The starting design is a 68-residue minibinder directed at an Rrf2 family transcriptional regulator from Planctomycetia. All structures and binding outcomes here are computed predictions, and none has been measured in an assay.

Target sequence: MKLSAKAEYACLAVMALADRHEVDRPVPIREIADAHEIPETFLTQILIRLKGAGLVTSTRGSSGGYRLARDPMSISLGDVLRVIDGDPLLDRPARRSTPSALVRLWERLQASQLDILDRTTIAHLADEERARDWTI

Starting binder sequence: MTKEELFDEFVRRFLEARSEYEARNEIFEVYGEYQKERGVYDIWDIDYDEFRDVYREAKREARRQRRR

Predicted complex (target, then binder):
């Protein structure tokens, strides 16, 4: 599984919201865009889809913006990627017979990747990123 | 527009813009027109992997030109 630019931008956007979750105020879209060098028009499309999936909410007005719909501890990286890239299991080829040993190995690798993504919360990932910035 | 011309236009926008925010949004508009020439009209269907790669390369080149 490759990390697409859409998936990367979506994860970075959700991490930016997670970083500000305890402040409990909407995050303006420009603040998110500037934090991670995301084109604002594209970020709008990402946020619309995340909102439709129930991962973010929006507030209108001059003090409006976006925030996570639930605790970052309850949102996995897998949740975000399925919204943006779709369910990886739907891309699996259909088979009429027992798959080869090589195909079975590839399927185990993919399953392991999905397991890591589903166990990695946005809160955990945001904490890891803050730890990386500690050396400033 | 060719891919080489696209890269040069991205570099120019980085060098001329007053902020990276302005440059980034202008560059994204340029890429949108480039994609329309290739038959891509839905903003969600744009080749964001190519955009990200060209964007990053152009930013590095603009920084290199500034050091000269």
């Amino acid at each position: 599984m490759k990390l697409s630019a859409k998936a990367e931008y979506a994860c970075l956007a959700v991490m930016a919201l997670a970083d500000r979750h305890e402040v409990d105020r909407p995050v303006p879209i420009r603040e998110i865009a500037d934090a991670h060098e995301i084109p604002e028009t594209f970020l709008t499309q990402i946020l619309i889809r995340l909102k439709g999936a129930g991962l973010v909410t929006s507030t209108r007005g001059s003090s409006g913006g976006y925030r996570l719909a639930r605790d970052p501890m309850s949102i996995s990286l897998g949740d975000v990627l399925r919204v943006i890239d779709g369910d990886p299991l739907l891309d699996r080829p259909a088979r009429r017979s027992t798959p080869s040993a090589l195909v079975r190995l590839w399927e185990r690798l993919q399953a392991s990747q999905l397991d890591i993504l589903d166990r990695t919360t946005i809160a955990h990932l945001a904490d890891e990123e803050r730890a990386r910035d500690w050396t400033i | 527009m060719t891919k080489e011309e696209l890269f040069d236009e991205f570099v120019r926008r980085f060098l001329e813009a007053r902020s990276e925010y302005e440059a980034r949004n202008e560059i994204f508009e340029v890429y949108g027109e480039y994609q329309k020439e290739r038959g891509v009209y839905d903003i969600w269907d744009i080749d964001y992997d190519e955009f990200r790669d060209v964007y990053r390369e152009a930013k590095r080149e603009a920084r290199r030109q500034r050091r000269r």

The binder meets the target with its second and third helices and the loop between them. Helix 2 lies along the target's Arg30 to Phe42, a stretch that includes an exposed loop formed by Glu37, Ile38 and Pro39. The binder's own loop sets Ile43 and Trp44 against the target helix bearing Thr41, Phe42 and Gln45. Helix 3 reaches the target's N-terminal Ala5, Lys6 and Glu8, and also touches Glu37, Pro39 and Phe42. Each trial mutates the baseline, the best design up to that point.

## Trial 1: Arg24→Thr + Trp44→Met

The predicted binding call for Arg24→Thr + Trp44→Met is a gain. In helix 2, Arg24 forms a salt bridge with the target's Asp34, hydrogen-bonds to the Ile38 backbone and lies across Glu37 to Pro39, whereas threonine simply rests on Pro39. In the binder's loop, Trp44 spreads over the target's Lys6, Phe42, Gln45, Ile46, Arg49 and Ile84. Methionine keeps the backbone hydrogen bond to Lys6 and packs only against Phe42 and Arg49.

Nearby, the binder's Tyr21 now reaches Asp34, and its Ile43 reaches Phe42. Smaller side chains may let their neighbours settle more closely, but neither mutation can be credited separately. Both enter the baseline.

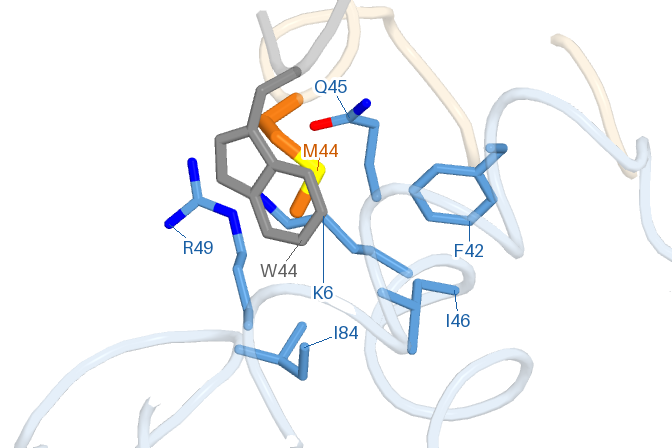
Trp44→Met, with the old side chain in gray, the new one in orange and the target's Lys6, Phe42, Gln45, Ile46, Arg49 and Ile84 in blue. Throughout, dashed lines are the polar contacts of just the one model drawn; only those that persist from model to model count as bonds in the text.

## Trial 2: Asn25→Ala

For the Asn25→Ala variant, predicted affinity declines sharply. Asn25, in helix 2, hydrogen-bonds to the backbone of the target's Glu40. Alanine has no polar side chain and makes no lasting contact, and a new touch between the binder's Tyr55 and the target's Glu37 does not compensate. A bond to the main chain has strict geometry, so this one probably helps fix the position of the helix. Asn25 stays.

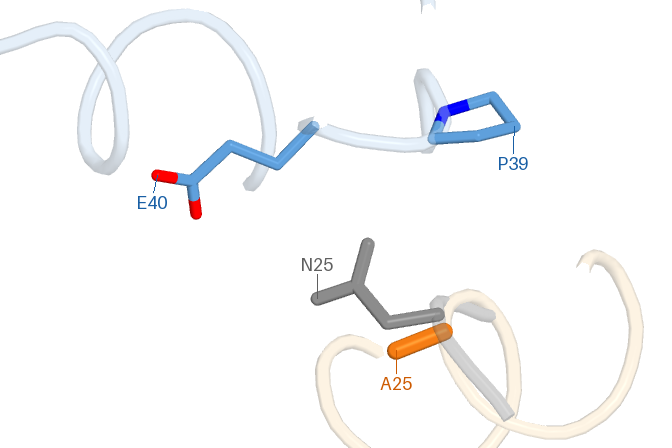
Asn25→Ala beside the target's Pro39 and Glu40.

## Trial 3: Asp49→Leu

The Asp49→Leu mutation severely compromises predicted affinity. From helix 3, Asp49 hydrogen-bonds to the backbone of the target's Ala5, near the start of a helix, where free amide groups commonly welcome a carboxylate. Leucine is similar in size but cannot accept that bond. The variant has no reliably predicted pose, so the lost bond is a likely cause rather than a demonstrated one. The baseline keeps Asp49.

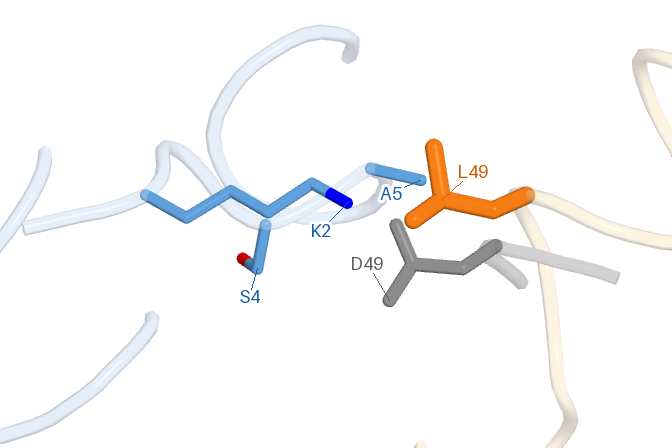
Asp49→Leu near the target's Lys2, Ser4 and Ala5.

## Trial 4: Lys59→Tyr

With Lys59→Tyr, predicted binding deteriorates relative to the baseline. Lys59, farther along helix 3, forms a salt bridge with the target's Glu37. Tyrosine removes the positive charge and finds no stable partner. The flexible, charged lysine appears better suited to this acidic spot, and it is retained.

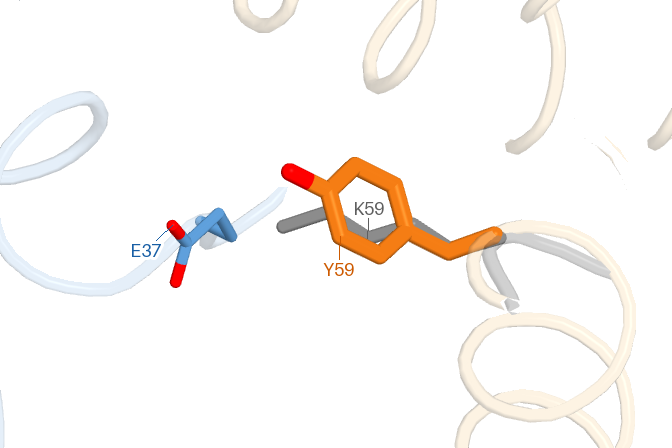
Lys59→Tyr with the target's Glu37.

## Trial 5: Tyr21→Thr

Carrying Tyr21→Thr, the binder is predicted to interact more weakly than the baseline does. Tyr21 extends from helix 2 to pack against the target's Arg30, Asp34 and Glu40, and it hydrogen-bonds to Glu40. Threonine offers only a hydrogen bond to Asp34, although the binder's Asn25 gains some packing on Glu40. A short hydroxyl-bearing residue apparently cannot replace a ring that spans the patch and carries its hydroxyl to the far side. Tyr21 remains.

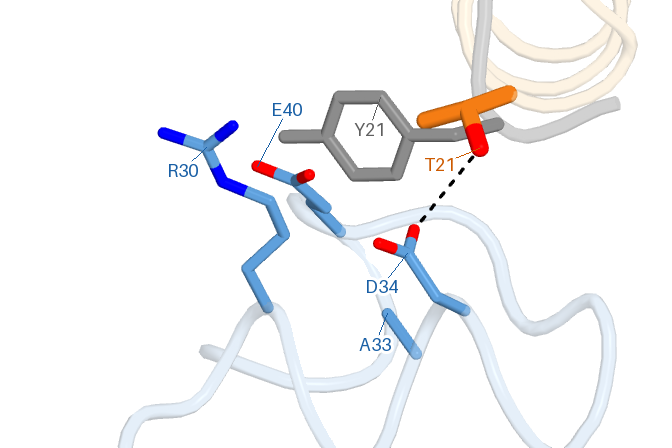
Tyr21→Thr among the target's Arg30, Ala33, Asp34 and Glu40.

## Trial 6: Gln65→Leu

With Gln65→Leu in place, predicted binding stays about level. The position lies near the end of helix 3, where neither glutamine nor leucine makes sustained contact with the target. The added hydrophobic surface seems to have nothing to pack against, and the mutation is not carried forward.

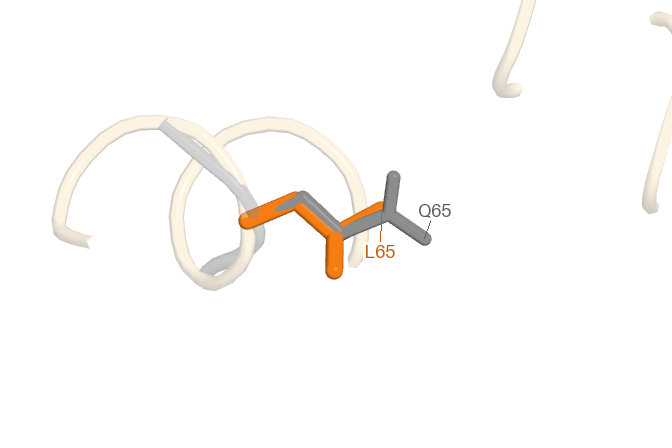
Gln65→Leu, with no target residue near enough to be drawn.

## Trial 7: Phe51→Tyr

The predicted binding call for Phe51→Tyr is a loss. Either ring packs from helix 3 onto the target's Pro39, so the differences lie elsewhere. The binder's Asp49 loses its hydrogen bond to the Ala5 backbone and its Ile43 leaves Phe42, while Met44 picks up Gln45. The extra hydroxyl, which gains no hydrogen bond to the target, may nudge the binder out of register. Phe51 is kept.

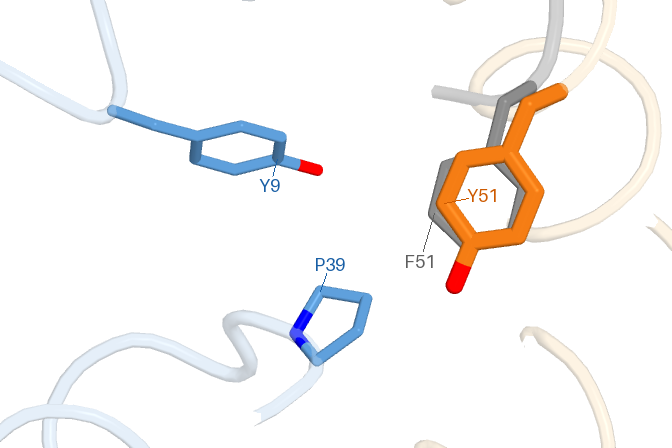
Phe51→Tyr beside the target's Tyr9 and Pro39.

## Trial 8: Asn25→Tyr

For the Asn25→Tyr variant, computed affinity drops steeply. The hydrogen bond to the target's Glu40 backbone disappears, and tyrosine establishes no persistent contact in its place. Packing rearranges around it: the binder's Phe28 gains the target's Thr41, and the binder's Ile46 and Phe51 gain Phe42 as Met44 loses it. Since a small replacement and a large one both fare badly, the likely requirement is the short, well-placed amide of asparagine. The baseline is unchanged.

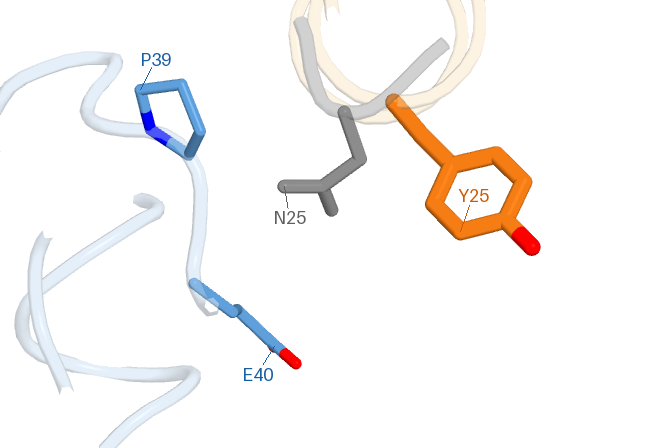
Asn25→Tyr next to the target's Pro39 and Glu40.

## Trial 9: Tyr48→Glu

The Tyr48→Glu mutation greatly reduces predicted affinity. In the baseline, this helix 3 ring packs against the target's Ala5, Lys6 and Phe42. Glutamate could in principle pair with Lys6, but no dependable pose emerges for the variant. The site probably needs a broad surface against the lysine's hydrocarbon stem and the phenyl ring, where a partly buried charge would be costly. Tyr48 stays.

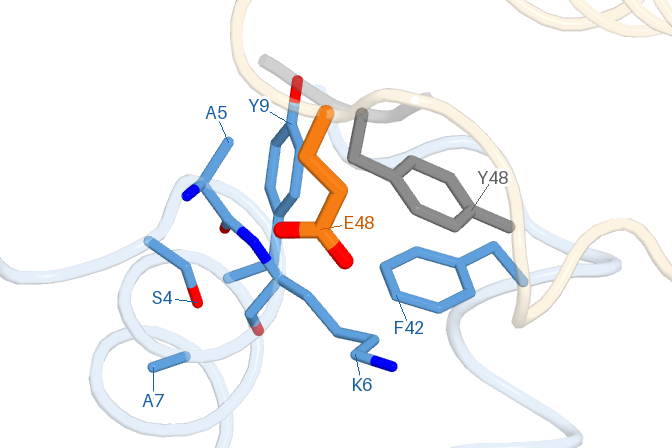
Tyr48→Glu, laid onto the earlier design's pose, with the target's Ser4, Ala5, Lys6, Ala7, Tyr9 and Phe42.

## Trial 10: Phe28→Ile

Phe28→Ile leaves predicted binding poorer than in the baseline. Phe28, in helix 2, packs on the target's Pro39 and Phe42, and isoleucine retains only Phe42. The binder's loop gains contacts, Met44 with Lys6 and Gln45 and Ile46 with Phe42, and its Glu20 is no longer close to the like-charged Glu37. However, Tyr21 loses Asp34, and Asn25 loses its bond to the Glu40 backbone. Isoleucine branches right beside the main chain, a shape that may disturb how the helix sits. The mutation is dropped.

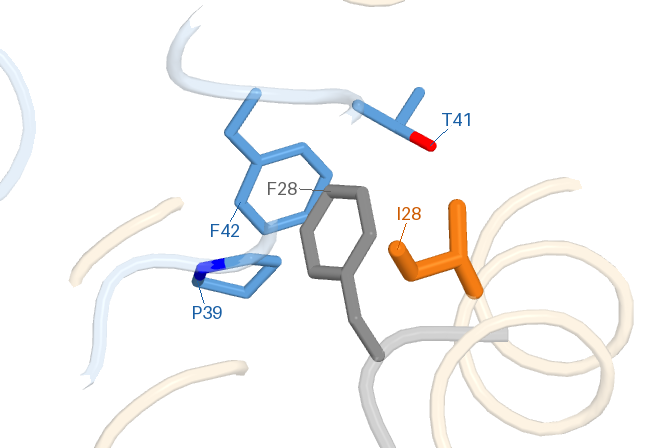
Phe28→Ile facing the target's Pro39, Thr41 and Phe42.

## Trial 11: Ile43→Leu

Carrying Ile43→Leu, the binder forms a weaker predicted interaction than the baseline. From the binder's loop, Ile43 touches the target's Thr41, Phe42 and Gln45, while leucine reaches only Gln45. The side chains are isomers, so the difference is presumably one of shape, with the earlier branch of isoleucine fitting this helical surface better. Ile43 is retained.

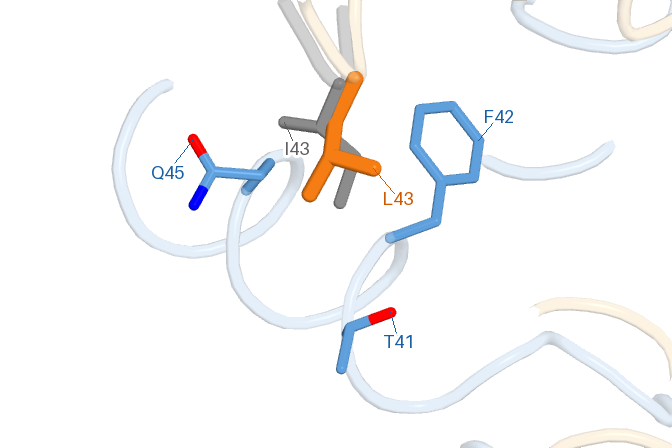
Ile43→Leu against the target's Thr41, Phe42 and Gln45.

## Trial 12: Tyr21→His + Phe28→Leu

With Tyr21→His + Phe28→Leu in place, predicted binding falls far below the baseline. The pair alters helix 2 where Tyr21 meets the target's Arg30, Asp34 and Glu40, and where Phe28 meets Pro39 and Phe42. Histidine lacks the reach of tyrosine, and leucine replaces a flat ring with a forked chain. The variant's placement is too uncertain to assign new contacts, and the loss cannot be pinned on either mutation. Neither is adopted.

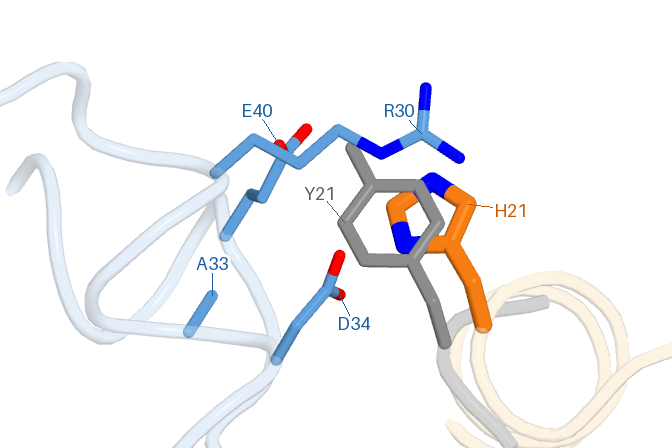
Tyr21→His with the target's Arg30, Ala33, Asp34 and Glu40.

## Trial 13: Glu20→Leu

For Glu20→Leu, the predicted binding call is a gain. Glu20, in helix 2, holds a negative charge close to the target's Glu37. Leucine removes that charge and packs against the same glutamate. The binder's Tyr55 now hydrogen-bonds to Glu37, and its Tyr21 gains contact with Ala33. Relief of repulsion and added packing plausibly both contribute, showing how a nonpolar side chain can suit a charged neighbour. Leu20 joins Thr24 and Met44 in the baseline.

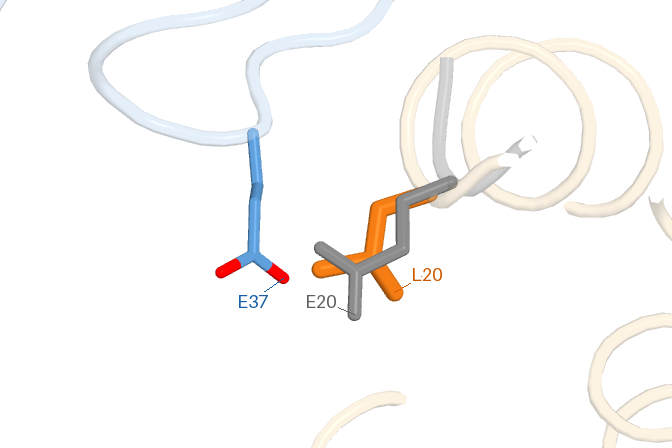
Glu20→Leu beside the target's Glu37.

## Trial 14: Phe51→Ser

For the Phe51→Ser variant, predicted affinity declines markedly. In the current baseline, Phe51 packs against the target's Tyr9 and Pro39. Serine holds on to neither, and the binder's Tyr21 also loses Ala33. Together with the milder setback for tyrosine, this suggests that the position needs a full-sized ring, preferably without a polar tip. Phe51 remains.

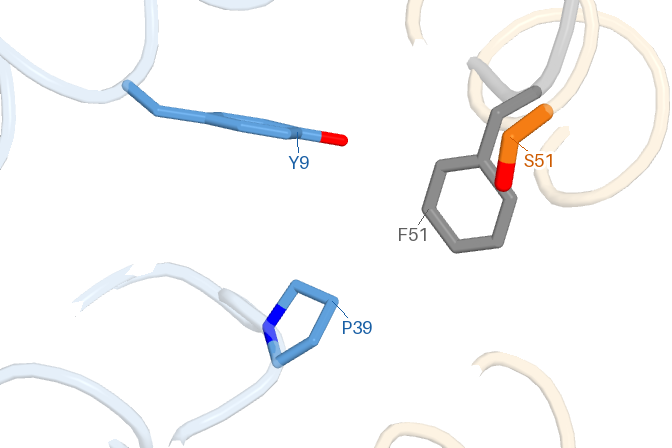
Phe51→Ser near the target's Tyr9 and Pro39.

## Trial 15: Tyr55→Trp

The Tyr55→Trp mutation strongly compromises predicted affinity. Tyr55, in helix 3, hydrogen-bonds to the target's Glu37, whereas tryptophan only packs against it. The bulkier indole apparently cannot place its own donor where the tyrosine hydroxyl sits, although that exchange alone may not explain so large a loss. The baseline keeps Tyr55.

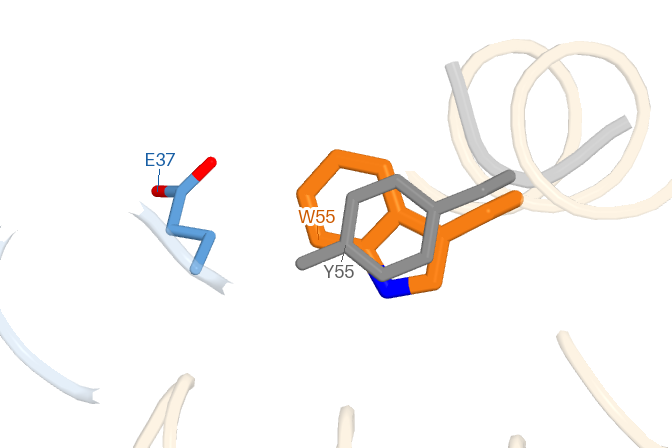
Tyr55→Trp with the target's Glu37.

## Trial 16: Phe28→Ala

With Phe28→Ala, predicted binding improves over the baseline. Despite its size, alanine still packs on the target's Pro39 and Phe42. The binder's Thr24 gains Ile38, its Ile46 gains Phe42, and Met44 trades Phe42 for Lys6, while Tyr21 loses Ala33 and Ile43 loses Thr41.

The ring thus appears dispensable, and a compact, helix-favoring residue may allow a snugger fit. The earlier result with isoleucine cautions that smaller is not automatically better, although that trial lacked Leu20. Ala28 is carried forward.

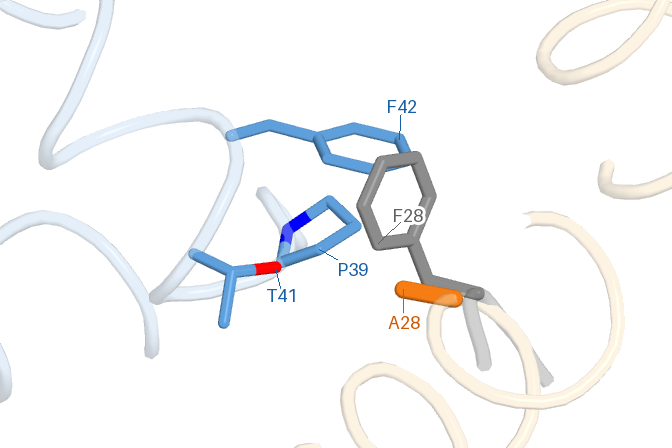
Phe28→Ala opposite the target's Pro39, Thr41 and Phe42.

## The resulting design

The best design overall combines Glu20→Leu + Arg24→Thr + Phe28→Ala + Trp44→Met. Its predicted binding is far better than that of the starting design, and its interface is modelled with confidence.

Final binder sequence: MTKEELFDEFVRRFLEARSLYEATNEIAEVYGEYQKERGVYDIMDIDYDEFRDVYREAKREARRQRRR

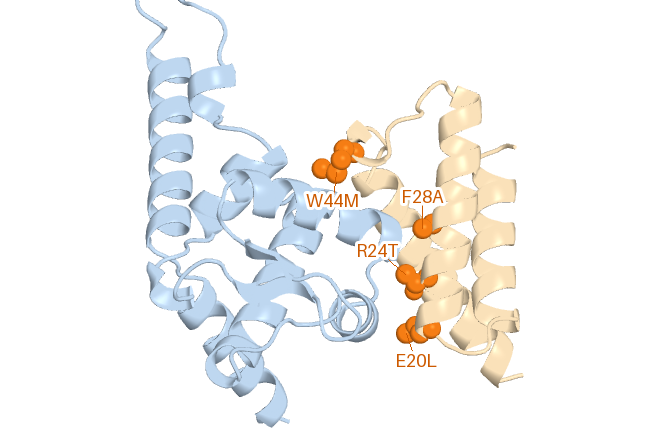
The whole final complex, with the target in pale blue, the binder in pale orange and the side chains that differ from the start as orange spheres.

## What the target asks of a binder

The predictions favor a nonpolar centre over the target's Pro39 and Phe42. From helix 3, the binder's Tyr48 and Phe51 supply aromatic rings that also reach Tyr9, and from the loop Ile43 fits better than leucine. Helix 2 does best with compact alanine at position 28. Thr24 and Met44 are favored as a pair over their larger predecessors.

Around that centre, the predictions favor short polar side chains that bond to the target's backbone, Asn25 to Glu40 and Asp49 to Ala5, with the long ring of Tyr21 spanning Arg30, Asp34 and Glu40. The target's Glu37 is best met by packing from Leu20, a hydrogen bond from Tyr55 and a positive charge from Lys59. The binder's Arg52 and Arg56 form salt bridges with the target's Glu8, though no trial tests their importance.

The predictions argue against an acid next to Glu37, a charge in place of the Tyr48 ring, serine or tyrosine at position 51, isoleucine at 28 and tryptophan at 55. They also weigh heavily against giving up either of the short side chains anchored to the target's backbone.